# Replacements in a minibinder against a SIMPL domain-containing protein

The surface covered by this 70-residue minibinder consisted of an exposed strand and a neighbouring helical stretch, with hydrophobic side chains between them and charged ones along the strand. It belonged to a SIMPL domain-containing protein from Gemmatimonadota. All structures and outcomes here were computed, not measured in an experiment.

Target sequence: MQIRNGVGFNVAMMFVISMVLGASQALTQQAAVPMTERTIRVTGMGEARVQPDEAQIMFAVETRGATAQAAGRENAQVMDRVIAALVSAGIPRADLETRGYALHPEYAHDEGRREPRIIGYRASNQVLLRTTQLDRAGSLIDTALGAGANRMDGISFRLRDTAAAQAAALRSAVEAARASAQTIASALGVQLGPILDASTSTDPIRPFPMMQARGEMMRSAAMDAPTPIQPGEQTVHARISLVYSIAGR

Starting binder: MSKDRGLPVRVRFIKDEDGDVKELEIIVKNKNKESSRRFGKEAVEEFKKAKSLQELKEKLEELAEEVKKE

Predicted complex (target, then binder):
């Protein structure tokens, strides 16, 4: 929550007040100069490391036919069976999304680069499966294959629920900022007063670059951390800016 | 999907006349290049034995490395 500082000085208002109140404010200029408090301003950085809680598996169906209509019709029928089988296996329909329908002629490979001739048609379509049941991989794949899927086009992992990680990162940032402010106050020989302002931003979740590389070795020199990040782990970052008042002796 | 650590490979399942998978074709896309290689029954059995999606992804990455080295 940001607190809006309503600071607005109006010189014309000060003149009006002076005229009404008479001589006691006599030309003392209205010090329209803002009051300045002595403050300590700090920024804290925090992070939380989390494992992904969702996987996405892309299955595909390829079918062939002598005509485009035949290939496409068979593709639709097979895809319907794949979806129905996954739903019967306990996957909510909302966690299945079809995409990527394509229909292509197939050509004969004739020598001499003469005009190719069409020898059939191929239809393809994909279904994206989202699941938090990461330990059911074999069963889900067997179900899709048994129903007619014949290609798997990708597996990826993500964090579906980010709220707890974001809160943890922000708490860490606040603690770091408070510790910095206290250190500064102690070094200066003053006491930390009440908070005057707090503002924050939370960055989107970003994967760390993979350090182990099947060829990504160039980054080793930047790693001063005592423990490498595990594969698949994601880091959530937060920043906070705090402004404290300070008190003398 | 900036958080996506997806697998940059495709698997095509090659079935026998009984409908059982007999081979895997691993297809690796690296920007503008595709490479592929077929793997026999031993790879199929390891694929089906995976107990978790993470284990499955790791096995596919091993096969993809073999394809890339060719």
């Amino acid at each position: 929550m940001q607190i809006r500082n309503g600071v607005g000085f109006n010189v014309a208002m000060m003149f009006v007040i002076s005229m009404v109140l008479g001589a006691s404010q006599a030309l003392t200029q209205q010090a329209a100069v803002p009051m300045t408090e002595r403050t300590i301003r700090v920024t804290g950085m925090g992070e939380a490391r989390v494992q992904p809680d969702e996987a996405q598996i892309m299955f595909a169906v390829e079918t062939r036919g002598a005509t485009a209509q035949a290939a496409g019709r068979e593709n639709a029928q097979v895809m319907d069976r794949v979806i129905a089988a996954l739903v019967s296996a306990g996957i909510p329909r909302a966690d299945l999304e079809t995409r990527g329908y394509a229909l292509h002629p197939e050509y004969a490979h004739d020598e001499g680069r003469r005009e190719p001739r069409i020898i059939g048609y191929r239809a393809s379509n994909q279904v994206l499966l989202r699941t938090t049941q990461l330990d059911r991989a074999g069963s889900l794949i067997d179900t899709a294959l048994g129903a007619g899927a014949n290609r798997m086009d990708g597996i990826s992992f993500r964090l579906r629920d980010t709220a707890a990680a974001q809160a943890a990162a922000l708490r860490s940032a606040v603690e770091a900022a408070r510790a910095s402010a206290q250190t500064i106050a102690s070094a200066l020989g003053v006491q930390l007063g009440p908070i005057l302002d707090a503002s924050t931003s939370t960055d989107p979740i970003r994967p760390f670059p993979m350090m182990q590389a099947r060829g990504e070795m160039m980054r080793s020199a930047a790693m001063d951390a005592p423990t490498p990040i595990q594969p698949g782990e994601q880091t959530v970052h937060a920043r906070i800016s705090l402004v404290y008042s300070i008190a003398g002796r | 999907m900036s958080k996506d650590r997806g697998l940059p490979v495709r698997v095509r399942f090659i079935k026998d006349e009984d409908g059982d998978v007999k081979e895997l074709e691993i297809i690796v896309k690296n920007k503008n290049k595709e490479s592929s290689r077929r793997f026999g029954k031993e790879a199929v059995e390891e694929f089906k034995k995976a107990k978790s999606l993470q284990e499955l992804k790791e096995k596919l990455e091993e096969l993809a490395e073999e394809v890339k080295k060719e």

At the start, the binder's first strand paired with the target's strand through backbone hydrogen bonds, from binder Val11 to target Met152 and from binder Phe13 to target Asn150. Binder Arg10 formed a salt bridge with target Asp153. The binder's second helix laid Leu53, Gln54, Leu56 and Lys57 across a patch that included target Ile141, Ile155 and Phe157.

Each variant was made from the best design so far, called the incumbent, and compared with it. Replacements were carried forward only when the variant ranked higher.

## 1. E61K

With E61K in place, the binder was predicted to match the incumbent, so the starting design stayed. Binder position 61, in the second helix, had no steady target contact as either glutamate or lysine. Elsewhere, binder Leu53 lost its backbone hydrogen bond to target Leu134, and binder Leu56 came away from target Ile141, at no evident cost.

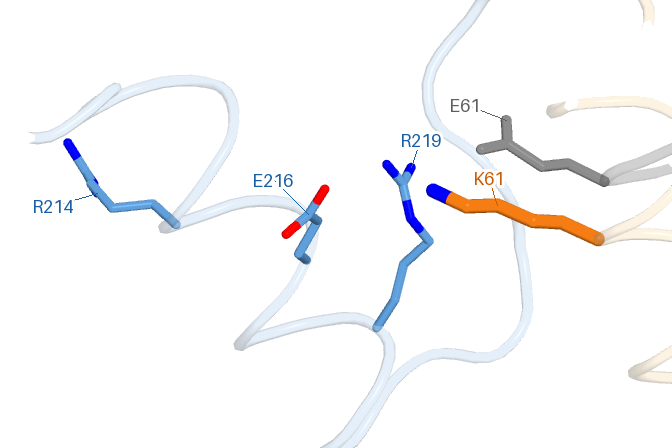
E61K is shown with the old side chain in gray, the new one in orange, and target Arg214, Glu216 and Arg219 in blue. The close-ups each come from a single predicted structure, whose polar contacts are dashed; the discussion ignores those that don't recur across predictions.

## 2. R10Q

After R10Q, the modelled binder held the target about as tightly as the incumbent did, and the replacement was not kept. Binder Arg10 had paired with target Asp153 while lying near the positive charge of target Arg151. Glutamine gave up the salt bridge but still rested against Asp153, so losing an attraction and a repulsion together may have evened out. The pose shifted, and the same two helix contacts disappeared as in variant 1.

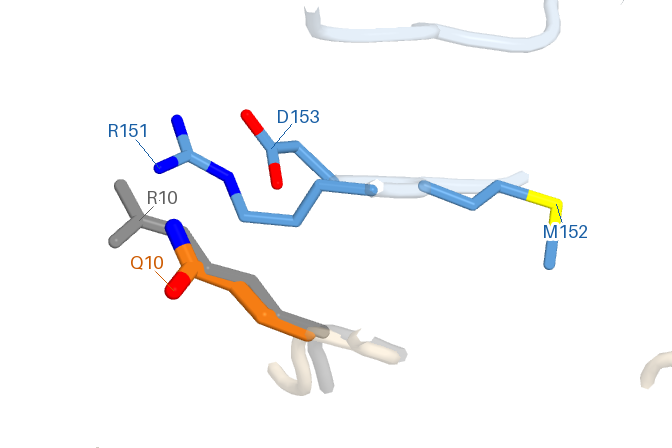
R10Q is shown beside target Arg151, Met152 and Asp153.

## 3. E61D

As a result of E61D, predicted affinity increased, and this variant became the incumbent. Aspartate kept the negative charge on a side chain one carbon shorter and, like glutamate, made no lasting contact with the target. The binder settled into a different pose, but the contacts did not explain the gain.

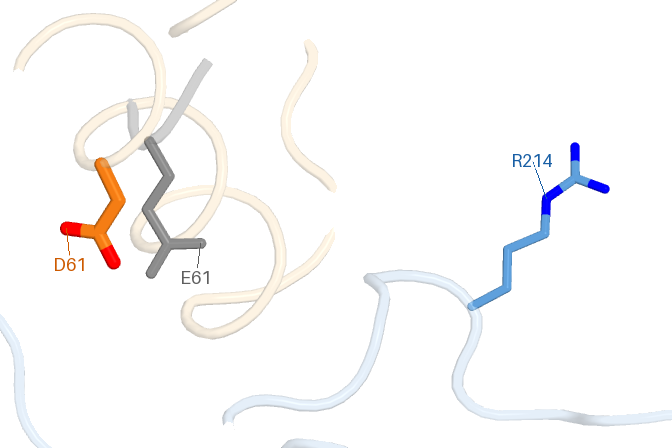
E61D is shown with target Arg214.

## 4. V9T

When it came to V9T, predicted binding stayed where it was, and valine was retained. Binder residue 9, in the loop before the first strand, only grazed target Met152, Asp153 and Gly154 in either form. Threonine resembles valine in shape, and its hydroxyl apparently added little at this margin. The pose moved, and binder Val11 stopped packing against target Met152.

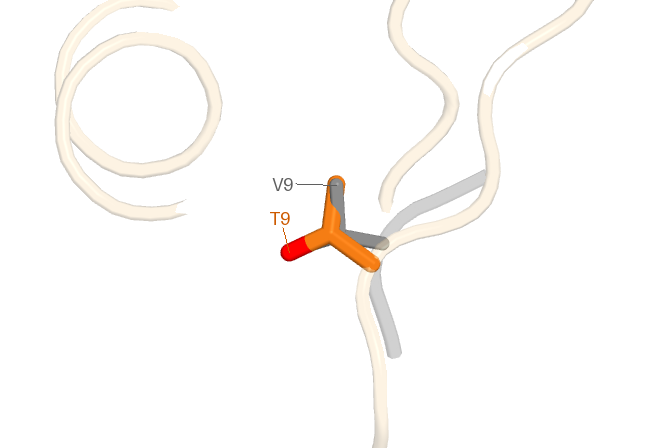
V9T is shown with no target residue close enough to be drawn.

## 5. R10N+Q54E

The computed verdict on R10N+Q54E was a loss of binding, and both replacements were dropped. Asparagine at binder position 10 still touched target Asp153, but lacked arginine's salt bridge to it and its packing against target Arg151. Binder residue 54, in the second helix, leaned on target Phe157 before and after. The visible changes lay at position 10, although this variant alone could not separate the two effects.

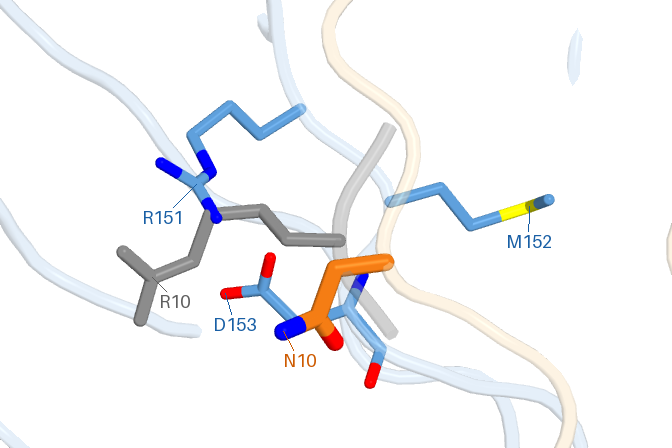
R10N is shown next to target Arg151, Met152 and Asp153.

## 6. M1D+F13Q

Under M1D+F13Q, the predicted interface became far weaker, and the incumbent stood. Binder Met1, at the start of the chain, had made no steady contact. Binder Phe13, in the first strand, had nestled against target Leu145, Asn150, Arg151 and Met152. The variant could not be placed reliably on the target, so its contacts were unknown. Exchanging a well-packed ring for a polar amide was the likelier cause, but the two replacements were not tested apart.

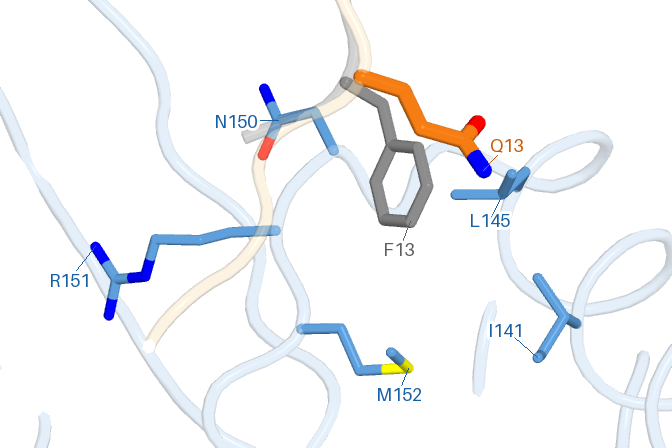
F13Q is shown laid onto the earlier design's pose, with target Ile141, Leu145, Asn150, Arg151 and Met152.

## 7. R10N

With R10N alone in place, the binder was predicted to underperform the incumbent, so arginine stayed. The pose shifted, the salt bridge vanished, and binder Asn10 merely brushed target Met152 and Asp153. R10N could therefore produce a loss without Q54E. Since the equally neutral but longer glutamine had been tolerated, reach may have mattered here, though that comparison came from an earlier incumbent.

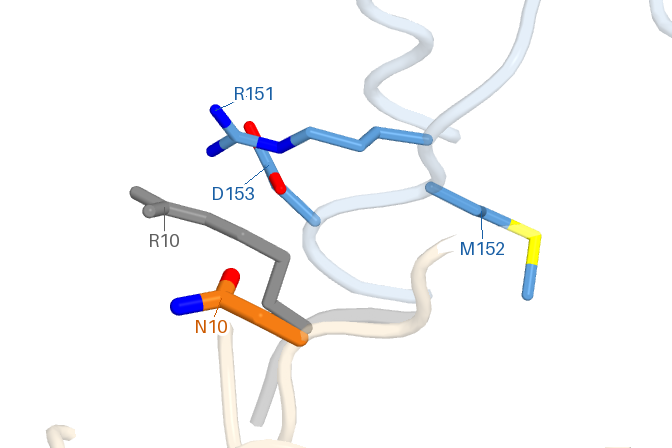
The single replacement R10N is shown with target Arg151, Met152 and Asp153.

## 8. F13E

After F13E, the binder was expected to hold the target far more loosely than the incumbent did, and the variant was discarded. No dependable pose emerged, and this time binder position 13 alone was responsible. Glutamate is costly to remove from water and probably could not replace a ring lying against target Leu145 and Met152. A need for hydrophobic packing would also account for the result with glutamine in variant 6.

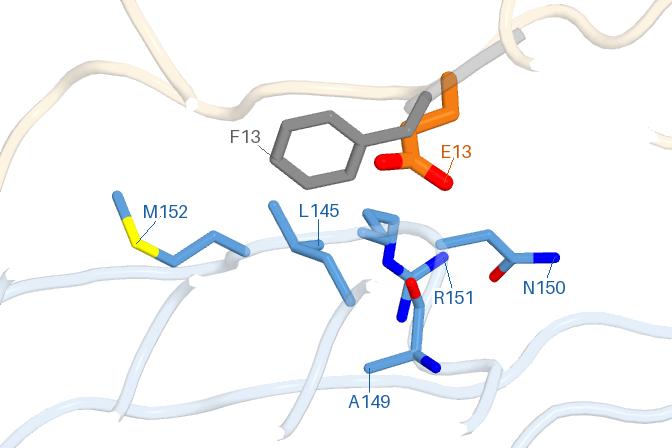
F13E is shown with target Leu145, Ala149, Asn150, Arg151 and Met152.

## 9. V9P

As a result of V9P, computed affinity rose, and the new incumbent carried V9P+E61D. Like valine, binder Pro9 only skimmed target Met152, Asp153 and Gly154, while binder Arg10 ceased to pack against target Arg151. No added contact explained the gain. Proline restricts the backbone in a way that valine and threonine do not, so it may have steadied the loop leading into the strand.

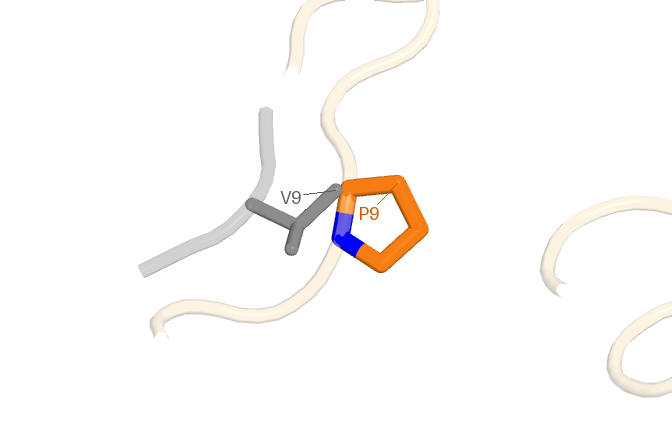
V9P is shown without target residues, none being near enough to draw.

## 10. K57L

When it came to K57L, predicted binding got far worse, and lysine was retained. Binder residue 57, in the second helix, lay against target Ile155 and Phe157 in both designs, so the contacts left the loss unexplained. Lysine can pack through its carbon chain while keeping its charged tip in water, which branched, nonpolar leucine cannot imitate. That difference may have mattered even beside hydrophobic partners.

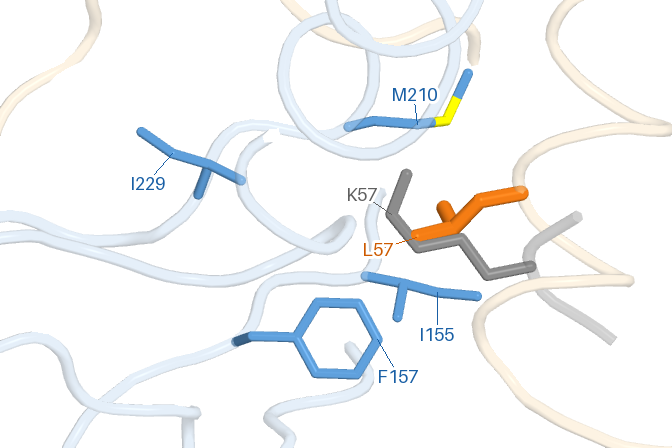
K57L is shown with target Ile155, Phe157, Met210 and Ile229.

## 11. R10E

The predicted binding call for R10E was a loss, leaving the incumbent unchanged. Reversing the charge gave binder residue 10 a salt bridge with target Arg151, but set it against the like charge of target Asp153. Nearby, binder Arg12 gained packing against Arg151 and lost its salt bridge with target Glu62. The new ion pair apparently did not repay those costs.

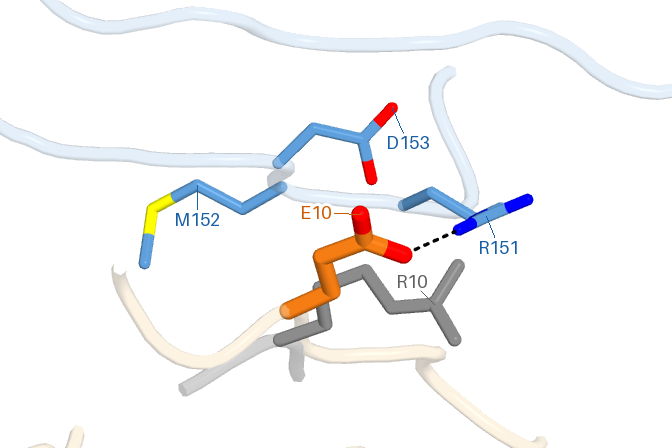
R10E is shown beside target Arg151, Met152 and Asp153.

## 12. L53P

Under L53P, the modelled interface became weaker, and the proline was not kept. Binder Leu53, early in the second helix, had touched target Ile57, Leu134, Ala137 and Phe157, with a backbone hydrogen bond to Leu134. Proline kept most of this packing, exchanging target Ile57 for Ala55, but lost the bond. Its lack of a backbone amide hydrogen offered a plausible reason. However, variants 1 and 2 had lost that bond without penalty, so proline's rigid geometry may also have contributed.

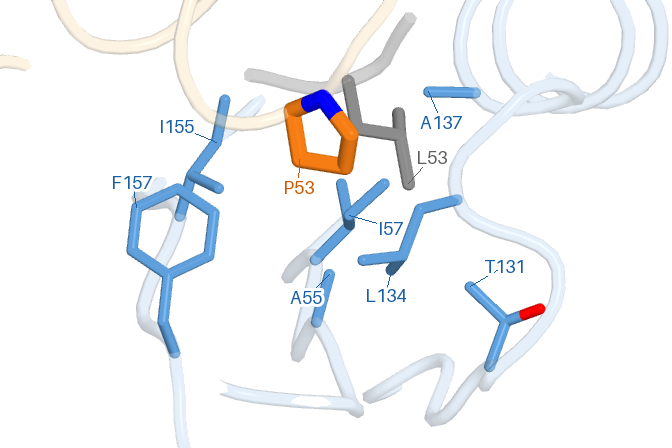
L53P is shown among target Ala55, Ile57, Thr131, Leu134, Ala137, Ile155 and Phe157.

## 13. P8Y+L53A

With P8Y+L53A in place, the binder was predicted to outperform the incumbent, and both replacements were carried forward. In the binder's loop, Pro8 had lightly touched target Asp153 and Gly154, whereas Tyr8 found no steady partner. Binder Ala53 kept the backbone hydrogen bond to target Leu134 and the contact with Phe157, but shed leucine's other packing.

The pose shifted, binder Leu56 left target Ile155, and binder Lys51, in a loop, gained backbone hydrogen bonds with target Ala137 and Gly138. A smaller residue 53 may have let that loop approach, but neither replacement was tried alone, so neither could be given the credit.

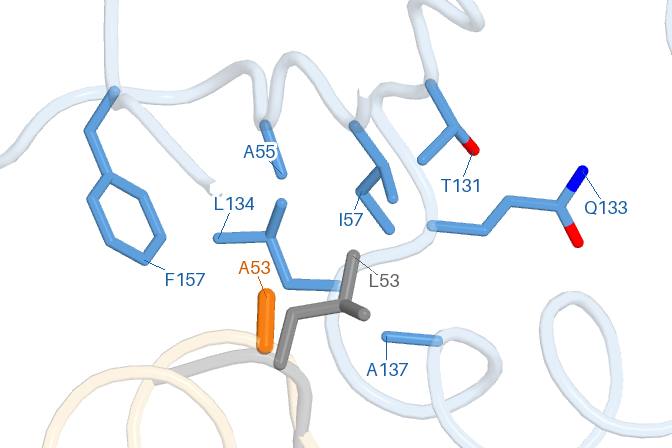
L53A is shown among target Ala55, Ile57, Thr131, Gln133, Leu134, Ala137 and Phe157.

## 14. R10E

After R10E was made on this newer incumbent, the binder's predicted hold was far looser, and arginine again stayed. Binder Glu10 lost both the packing and the salt bridge with target Asp153 while remaining near its negative charge. The pose changed, and binder Arg12 again came against target Arg151. Unlike in variant 11, glutamate formed no compensating bridge to Arg151, which may explain the larger loss.

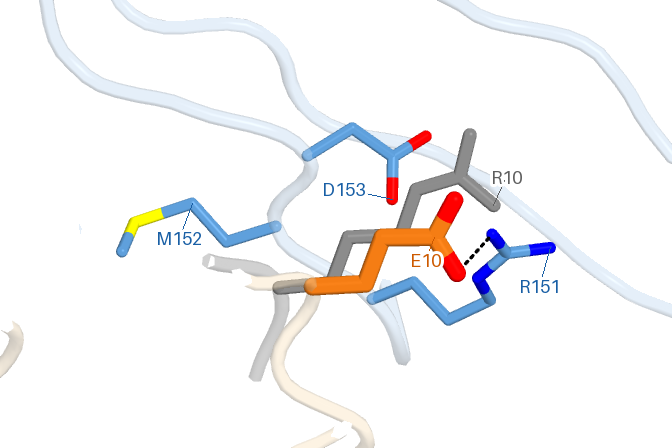
R10E is shown in the later design with target Arg151, Met152 and Asp153.

## 15. L7F+V11L

As a result of L7F+V11L, predicted affinity fell sharply, and neither replacement was kept. In the binder's loop, Leu7 had scarcely reached target Asp153, whereas Phe7 lay against target Gly154. Binder Leu11 preserved valine's backbone hydrogen bond and packing with target Met152. The pose shifted, and binder Arg12 gained packing against target Arg151, so the loss came despite added contacts. Valine suits strands better than leucine does, and either larger side chain might have disturbed the fit, but the cause remained unresolved.

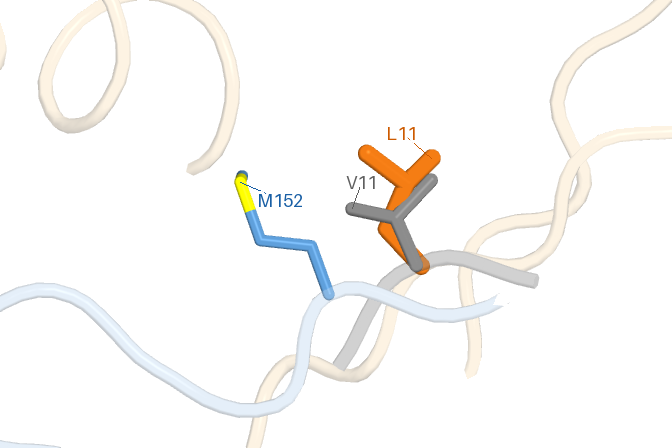
V11L is shown against target Met152.

## 16. R12S

When it came to R12S, computed binding stayed about level, and the incumbent remained. Binder Arg12, in the first strand, had formed a salt bridge with target Glu62 while sitting near the like charge of target Arg151. Serine made only glancing contact with target Asn150 and Arg151. As with R10Q, removing attraction and repulsion together may have left little net change.

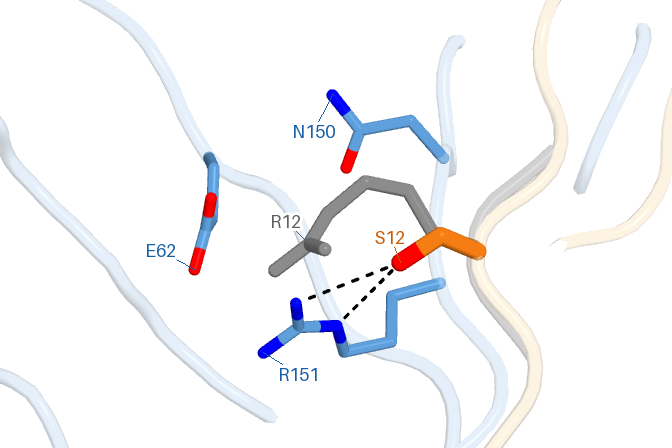
R12S is shown with target Glu62, Asn150 and Arg151.

## The final design

The best design overall was variant 13, which carried P8Y+V9P+L53A+E61D and was predicted to bind far better than the starting design.

Final binder: MSKDRGLYPRVRFIKDEDGDVKELEIIVKNKNKESSRRFGKEAVEEFKKAKSAQELKEKLDELAEEVKKE

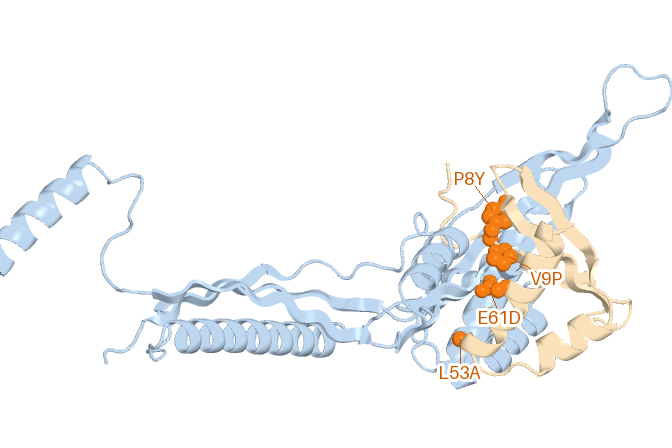
The whole final complex is shown with the target in pale blue, the binder in pale orange, and side chains that differ from the start as orange spheres.

## What this target wants from a binder

The predictions favored a binder strand paired with target Asn150 and Met152 through the backbones of Val11 and Phe13, with binder Lys15 bonding to the backbone of target Leu145. Binder position 13 appeared to need a large hydrophobic side chain such as phenylalanine. Position 10 suited a long side chain able to reach target Asp153: arginine was retained, and glutamine was tolerated early on. The salt bridge from binder Arg12 was dispensable.

Around the second helix, the favored design made backbone hydrogen bonds from binder Lys51 to target Ala137 and Gly138, and from binder Ala53 to target Leu134. Binder Leu56 covered target Ala137 and Ile141, while binder Ala53, Gln54 and Lys57 gathered around target Phe157. A small residue sufficed at binder position 53, at least alongside Tyr8. Binder Pro9 and Asp61 were favored despite little or no direct contact.

The predictions argued against polar or acidic residues at binder position 13, asparagine or glutamate at 10, proline at 53, leucine at 57, and the combination L7F+V11L.